Client: A glutamate on one strand of my target faces the antibody's long CDR-H3 loop. The target is a bacteriocin-type signal sequence-containing protein from Anaerovibrio, and the binder is an antibody Fv.

Target: MKMDKLNKLSNDELKQVAGGCDYETSNDSKFLNVLLRGTDYHRCDRYGKFKIFWGSSKRYGPCEDIENSWRVLGIEMVPYAVDHNEYWLNGKLLTRDEAWDYAEKLVGKHLERKDWDW

Starting design: VH: EVQLVESGGGLVQPGRSLRLSCTASGFNLDVQGMSWVRQAPGKGLEWVAEITDELFDYHTEYAESVKGRFTISRDDSKSIVYLQMNSLRTEDTALYYCTRDMNFALGRGGESYIFMDVWGKGTTVTVSS VL: DIQMTQSPSSVSASVGDRVTITCRASQSISKSLNWYQQKPGKAPKLLIYAASNLQSGVPSRFSGSGSGTDFTLTISSLQPEDFASYFCQQSYSSPYTFGGGTKVEME

Modelled complex:
């Protein structure tokens, strides 16, 4: 489902989803940056949505940095999904909230919005 | 500190049962897969069993050599993983390690590459007449 | 089940030597290959996961490569603490089988 769904999207739809997902990916970066502080996990930088948008296709760019943080937690983040980012864990599709909760449980920390949204 | 401590090993006769325990500390067992790996004296490593977390419905898998005789289970409220070993045979004689199984997403669709990043010191099971 | 053939079964080497250990899977396992080090009387220790990713705290003289069926662990300059047994493990599908091991011993 996950790969087939993405493969069915047109180039215009993928651009639209990527543009709409920039806020989610930006917020992921901020959340993960704070969450992974002091851990052995790859800790991505914090990115604004414009850096995400302009750097999304670059090797070693913001999207790859964020994806690498998810990857070491066992999650593939797919930013080109319709409406929202998709988060895949071992073949199971998660919502963003489920992915964030999973990451928090792995790390043993809980973050409120004020802890990462700054 | 992340730590795994096995217990419950001992000397038993063939056909008898033992229950191994693995106590986890320093991390949240709730979201972790766990395995048992054994090593016969002077031999290599043999994966024995795994149990996934609640998200994956506590799915279990077993090596063919133990299937039907061993049962892996977990109690997340106590942070303990168990290996119930029934109908023990002499070839089950080994040092039994408990492992924490991490996921690494490298394939499309979140395919997991499992790796065992934390190991206990092991508990010895000797099955002898 | 996926069989893992590890070679050599032992190697004699001196401090400073480059040591290469190979592991072959009976079918493609993509990059789902881990390497562990085990010293006598100790539990195995993860060195490399997913073929080439170095575990935190592992010295950079250890490296892994390969994909599909053929994989290598390389120790670029053997140190005294590296005399140990090394095991590969596929994690592509259960049962997560190990190679037979390679004992690296002092020449």
């Amino acid at each position: 489902m996950k790969m087939d769904k993405l493969n069915k999207l047109s180039n215009d739809e993928l651009k639209q989803v990527a543009g709409g997902c920039d806020y989610e990916t930006s917020n992921d970066s901020k959340f993960l940056n704070v969450l992974l502080r002091g851990t052995d996990y790859h800790r991505c930088d914090r990115y604004g949505k414009f850096k995400i948008f302009w750097g999304s296709s670059k090797r070693y760019g913001p999207c790859e940095d964020i994806e690498n943080s998810w990857r070491v937690l066992g999650i593939e983040m797919v930013p080109y999904a319709v409406d929202h980012n998709e988060y895949w864990l071992n073949g199971k599709l998660l919502t963003r909230d489920e992915a964030w909760d999973y990451a928090e449980k792995l790390v043993g920390k809980h973050l409120e919005r004020k802890d990462w949204d700054w | 500190e992340v730590q795994l401590v096995e217990s419950g090993g001992g000397l038993v006769q063939p056909g008898r049962s033992l229950r191994l325990s693995c106590t986890a500390s320093g991390f949240n067992l709730d979201v972790q897969g766990m395995s048992w790996v054994r090593q016969a004296p002077g031999k290599g490593l043999e994966w024995v069993a795994e149990i996934t977390d609640e998200l994956f419905d506590y799915h279990t898998e077993y090596a063919e050599s133990v299937k039907g005789r061993f049962t892996i289970s977990r109690d997340d409220s106590k942070s303990i993983v168990y290996l119930q070993m029934n109908s023990l045979r002499t070839e089950d004689t080994a040092l039994y390690y408990c492992t924490r199984d991490m996921n690494f997403a490298l394939g499309r669709g979140g395919e997991s590459y499992i790796f065992m990043d934390v190991w206990g010191k092991g508990t010895t099971v000797t099955v002898s007449s | 089940d996926i069989q893992m053939t590890q070679s050599p079964s032992s190697v004699s080497a001196s401090v400073g030597d480059r040591v290469t250990i190979t592991c072959r899977a009976s079918q493609s396992i993509s990059k789902s290959l881990n390497w562990y080090q085990q010293k006598p009387g100790k539990a195995p220790k993860l060195l490399i996961y997913a073929a080439s990713n170095l575990q935190s705290g592992v010295p950079s003289r250890f490296s892994g490569s390969g994909s599909g069926t053929d994989f290598t662990l390389t120790i670029s300059s053997l140190q005294p603490e590296d005399f140990a047994s090394y095991f590969c493990q596929q994690s592509y599908s259960s049962p997560y089988t190990f190679g037979g091991g390679t004992k690296v011993e002092m020449e």

How do they meet?

Consultant: Every structure and binding outcome here is predicted, with nothing measured. H: and L: mark the antibody's heavy and light chains, target residues have no prefix, and numbering is sequential along each chain.

Your glutamate, E76, forms a salt bridge with H:R108 and hydrogen bonds with the backbone of H:G109 and H:G110. Nearby, H:F104 and H:A105 rest against the helix bearing R71. CDR-H1 meets the helix around L106, CDR-H2 covers the stretch from L89 to L94, and L:S56 touches D40. Each candidate is compared with the parent, the best design so far.

Client: What about L to I at positions H:55 and H:106, with G to E at position H:110?

Consultant: H:L55 lies against K92 and L94, H:L106 has no lasting contact, and the H:G110 backbone bonds to E76 and N90. This candidate is expected to be a much weaker binder, with no reliable placement on the target. A new carboxylate near E76 might be repelled, but the mutations cannot be separated.

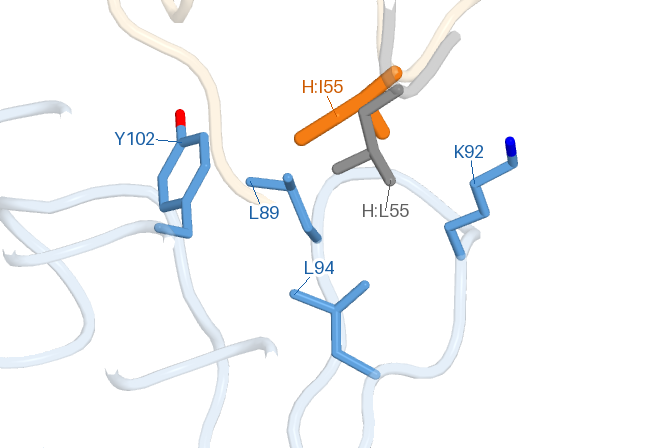
L to I at position H:55 near K92 and L94, with the old side chain gray, the new one orange and target residues blue. Dashes in these pictures mark polar contacts in a single prediction; some don't hold up in repeat predictions, and the text doesn't count them.

Client: And N to Y at position H:103, F to Y at position H:104 and S to T at position H:112?

Consultant: H:N103 grazes the surface around G74 and L89, H:F104 sits on R71 and V72, and H:S112 touches N90. A far weaker binder is expected. The binding mode is uncertain, so contacts cannot identify the cause.

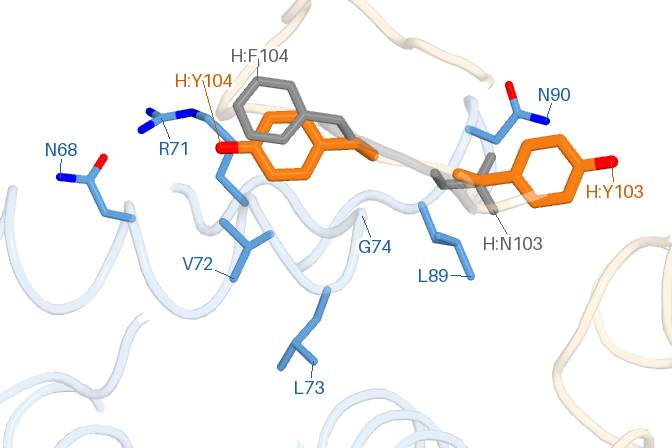
N to Y at position H:103 and F to Y at position H:104, overlaid on the parent's pose near R71, V72 and L89.

Client: What does R to A at position H:108 do?

Consultant: The arginine pairs with E76. Predicted binding is about the same, and the parent stays. Alanine makes no steady contact, which suggests the salt bridge adds little, perhaps because pairing the charges hardly repays stripping their water.

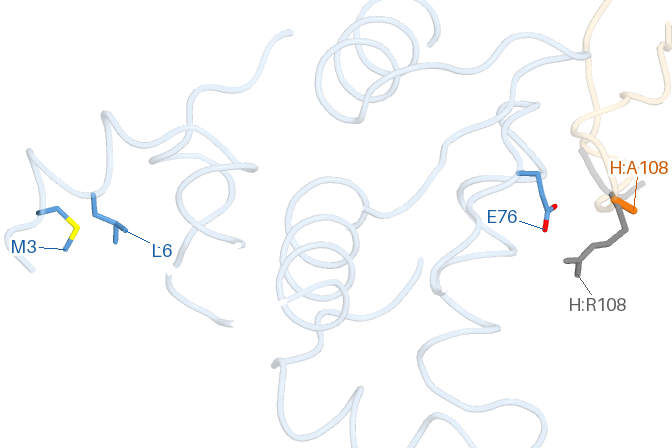
R to A at position H:108, with E76, M3 and L6.

Client: How about N to Y at position H:103 alone?

Consultant: The asparagine only skims G74, L89 and their neighbors. This is expected to be a comparable binder and is not kept. Tyrosine leans on L89 and N90 and gains a backbone bond with G74, without evident benefit. Still, it cannot by itself explain the earlier triple's loss.

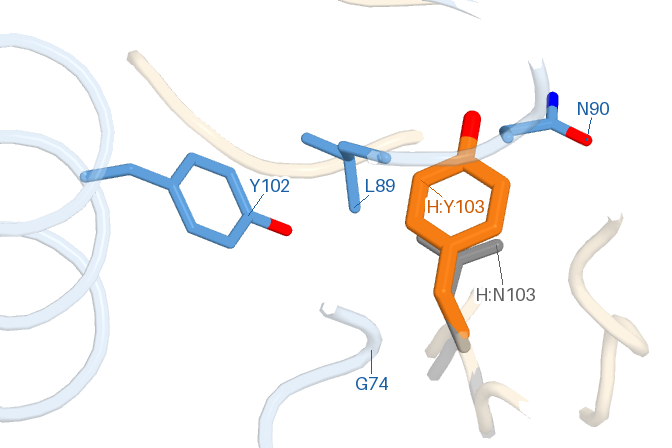
N to Y at position H:103, beside G74, L89 and N90.

Client: Suppose we combine Q to F at position H:32, D to N at position H:101 and R to A at position H:108?

Consultant: H:Q32 brushes L106, H:D101 has no steady partner on the target, and H:R108 pairs with E76. The candidate is expected to be a stronger binder and becomes the parent. H:F32 and H:M102 now press against L106, H:N28 reaches K105, and the H:L55 backbone bonds to K92. Covering the hydrophobic L106 is a plausible reason, although neither the H:32 nor the H:101 mutation is isolated.

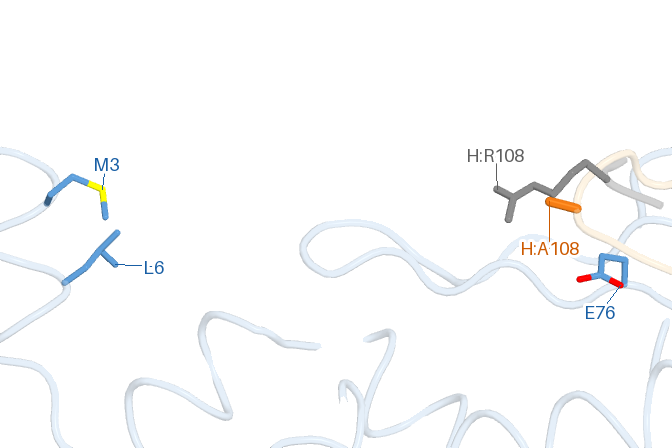
R to A at position H:108, near E76, M3 and L6.

Client: And F to L at position H:56?

Consultant: The ring spans L89, N90 and K92. Expected binding is essentially unchanged, so phenylalanine stays. Leucine keeps L89 and N90, and a new salt bridge from H:D57 to K92 may offset the packing lost there.

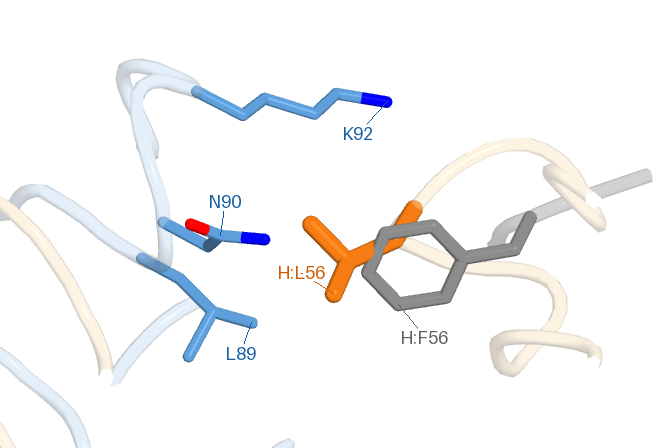
F to L at position H:56, beside L89, N90 and K92.

Client: What of V to F at position H:31, N to V at position H:103 and S to Y at position H:112?

Consultant: H:V31 nestles among Y102, K105 and L106, H:N103 touches L89, and H:S112 hydrogen-bonds with N90. The prediction is a much weaker binder, without a dependable pose. Rings replacing small, closely engaged residues could crowd the interface.

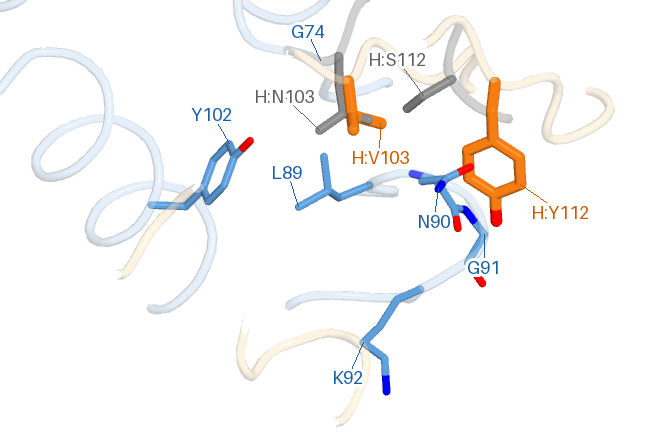
S to Y at position H:112 and N to V at position H:103, overlaid on the parent's pose near L89 and N90.

Client: Take L to M at position H:55, S to F at position H:112 and S to G at position L:56.

Consultant: H:L55 contacts K92 and L94, while H:S112 bonds to N90 and L:S56 to D40. This is expected to be a weaker binder. Methionine preserves the leucine's contacts, but glycine nearly lets go of D40. H:F112 meets W88, L89 and N90, while H:G110 loses its backbone bonds to N90 and G91. The added packing may not repay the lost hydrogen bonds.

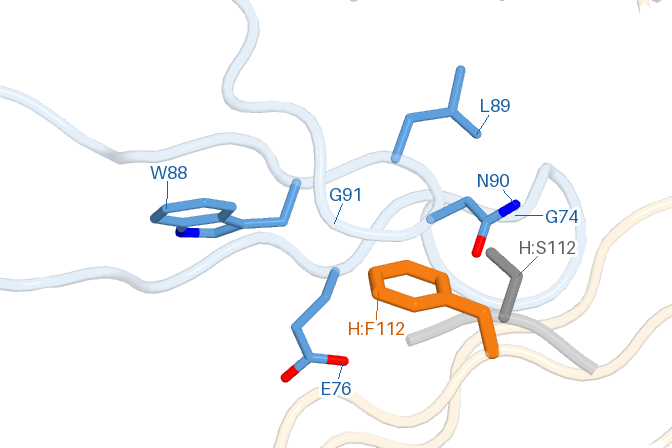
S to F at position H:112, with W88, L89, N90 and G91.

Client: What happens with M to R at position H:102?

Consultant: Methionine touches Y41, L73 and L106. A similar binder is expected, and the parent stands. Arginine keeps Y41 and forms a salt bridge with D40, apparently an even trade for hydrophobic contact.

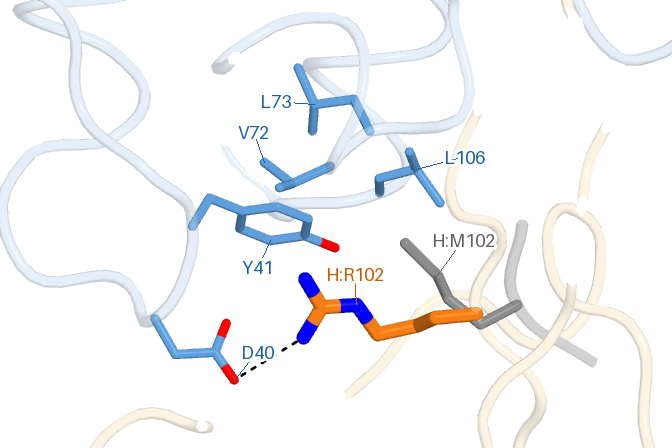
M to R at position H:102, among D40, Y41, L73 and L106.

Client: And L to F at positions H:29 and L:33, plus N to Y at position H:103?

Consultant: Neither leucine steadily contacts the target, and H:N103 rests on L89. Together they are expected to give a stronger binder, and all three carry forward. H:Y103 covers L89 and N90, while H:N28 and H:S112 bond to the backbone of K105 and G74 respectively; H:L55 loses its bond to K92. The phenylalanines stay off the target and might shape the loops from within. Tyrosine alone is neutral in the starting design, so credit belongs to the combination.

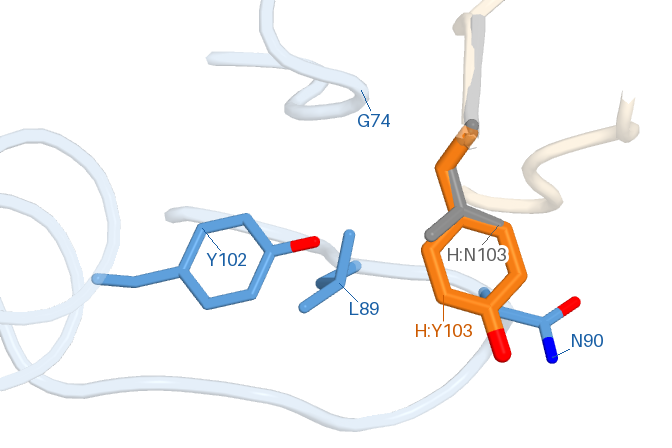
N to Y at position H:103, with G74, L89, N90 and Y102.

Client: How does Y to S at position H:113 fare?

Consultant: That tyrosine has no persistent target contact. The candidate is expected to be a stronger binder and takes over as parent. Serine has no such contact either, and H:G107 loses a backbone bond to E76, so the contacts leave this gain unexplained.

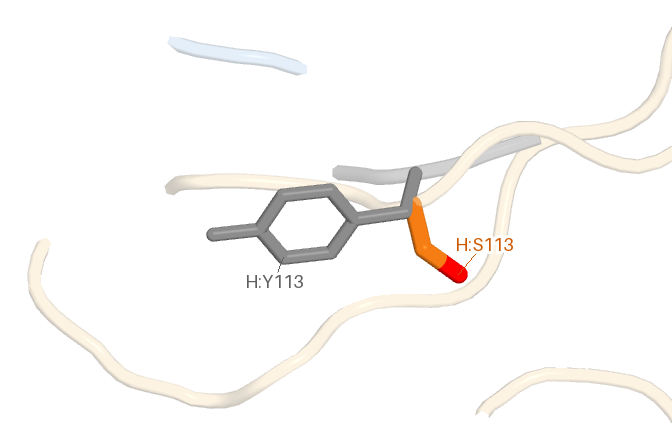
Y to S at position H:113, with no target residue close enough to draw.

Client: What about F to R at position H:56, Y to F at position H:103 and G to I at position H:109?

Consultant: Both rings lie on L89 and N90, H:F56 also meets K92, and H:G109 grazes E76. A much weaker binder is expected, and no trustworthy pose emerges. Arginine beside the positive K92 is one possible cause among several.

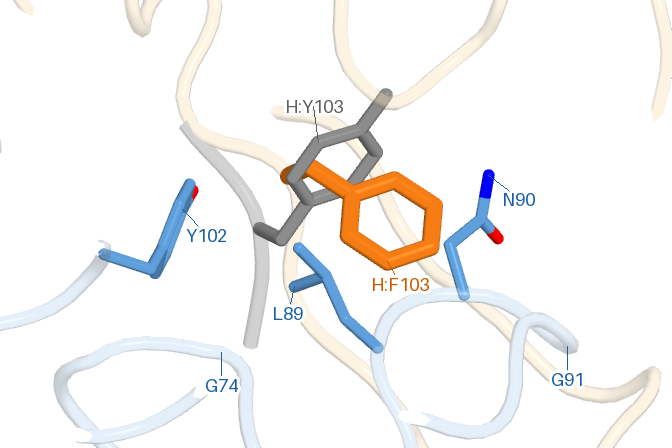
Y to F at position H:103, overlaid on the parent's pose near L89 and N90.

Client: And G to Y at position H:109?

Consultant: Glycine makes only glancing contact with E76. This is expected to be a stronger binder, making it the new parent. Tyrosine lies across V78 and W88, and its backbone and that of H:A108 bond to E76. Covering this hydrophobic strand surface seems to outweigh losing the bonds from H:G110 to N90 and from H:S112 to G74.

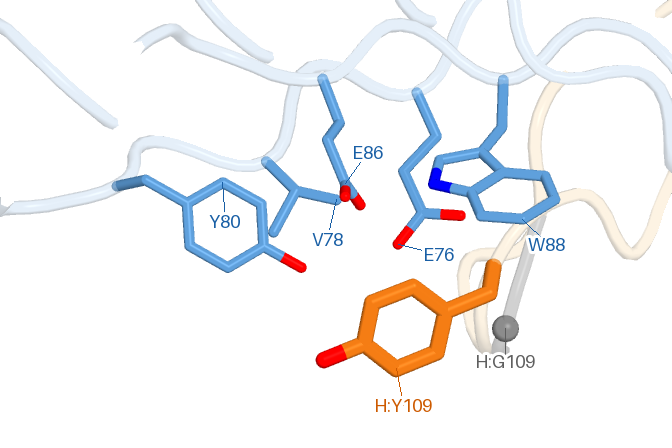
G to Y at position H:109, beside E76, V78 and W88.

Client: Next door, what does G to R at position H:110 do?

Consultant: The glycine backbone bonds to E76 and G91. A weaker binder is expected, so glycine remains. Arginine pairs with E86 and touches W88, but positions H:108 and H:110 lose their bonds to E76, and H:Y109 leaves V78. Fitting a side chain here probably shifts the loop.

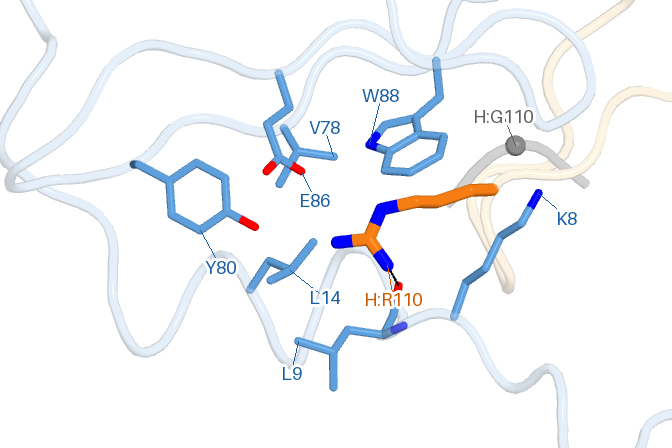
G to R at position H:110 near V78, E86 and W88, with the parent overlaid on the candidate's pose.

Client: Consider F to W at position H:104, G to Y at position H:107 and Y to F at position H:109.

Consultant: H:F104 covers R71 and V72, H:G107 brushes E76, and H:Y109 engages E76, V78 and W88. This is expected to be a far weaker binder. H:W104 keeps the same partners and H:Y107 reaches R71, but H:F109 only skims E76 and W88. That lost grip may explain the drop, whether it stems from the missing hydroxyl or the bulkier neighbors.

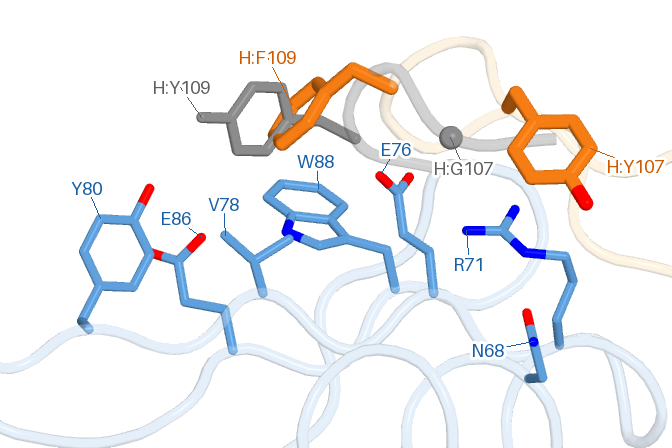
Y to F at position H:109 and G to Y at position H:107, with R71, E76, V78 and W88.

Client: What about Y to M at position H:109?

Consultant: Tyrosine rests on V78 and W88, its backbone bonded to E76. The expectation is a weaker binder, and the parent is retained. Methionine finds no stable contact, and H:A108 loses its E76 bond. A flexible hydrophobic chain seems a poor substitute for the flat ring.

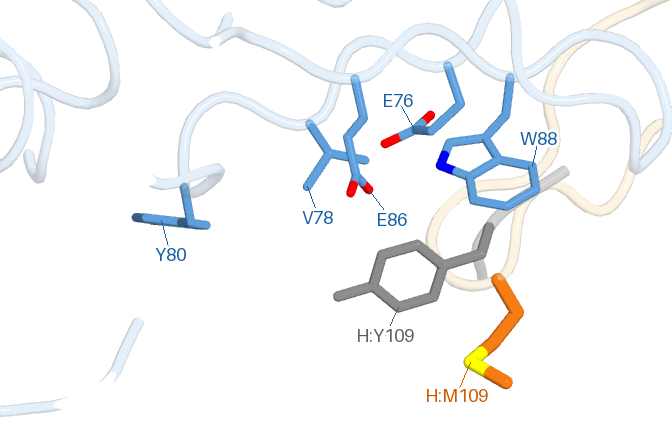
Y to M at position H:109, near E76, V78 and W88.

Client: And V to D at position H:31, A to N at position H:108 and S to K at position L:56?

Consultant: H:V31 sits against K105 and L106, the H:A108 backbone bonds to E76, and L:S56 bonds to D40. This is expected to be a much weaker binder, with no credible binding mode. Burying a charge against L106 could be costly, though any of the mutations may contribute.

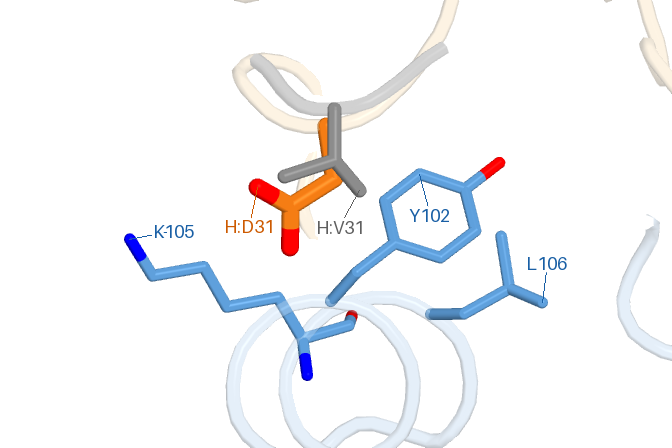
V to D at position H:31, overlaid on the parent's pose near Y102, K105 and L106.

Client: Which design comes out best?

Consultant: The candidate that introduces H:Y109, expected to be a far stronger binder than the start. It also carries H:F29, H:F32, H:N101, H:Y103, H:A108, H:S113 and L:F33, and its interface is confidently predicted.

Its sequence: VH: EVQLVESGGGLVQPGRSLRLSCTASGFNFDVFGMSWVRQAPGKGLEWVAEITDELFDYHTEYAESVKGRFTISRDDSKSIVYLQMNSLRTEDTALYYCTRNMYFALGAYGESSIFMDVWGKGTTVTVSS VL: DIQMTQSPSSVSASVGDRVTITCRASQSISKSFNWYQQKPGKAPKLLIYAASNLQSGVPSRFSGSGSGTDFTLTISSLQPEDFASYFCQQSYSSPYTFGGGTKVEME

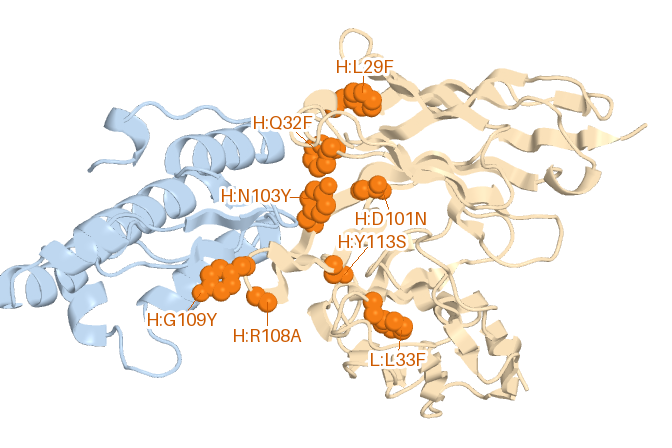
The whole final complex, with the target pale blue, the binder pale orange and side chains that differ from the start as orange spheres.

Client: So what does this target want from a binder?

Consultant: The predictions favor hydrophobic cover around a CDR-H3 held by backbone hydrogen bonds. The clearest side-chain preference is tyrosine at H:109, over V78 and W88. E76 is served by the backbone of H:108 through H:110 and appears to need no salt bridge, while H:Y103 and H:A105 pair with the backbone of G74 and R71.

Around that loop, the models place nonpolar H:V31, H:F32 and H:M102 on L106, aromatic H:F56 and H:Y103 on L89 and N90, H:F104 on R71 and V72, and H:L55 on K92 and L94. Small polar serines at H:112 and L:56 bond to N90 and D40. Off the interface, serine is favored over tyrosine at H:113.

The predictions argue against methionine at H:109 and against trading glycine at H:110 for a charged residue. Extra bulk at H:112 and bulk or charge at H:31 also look risky, though that evidence comes only from combined mutations.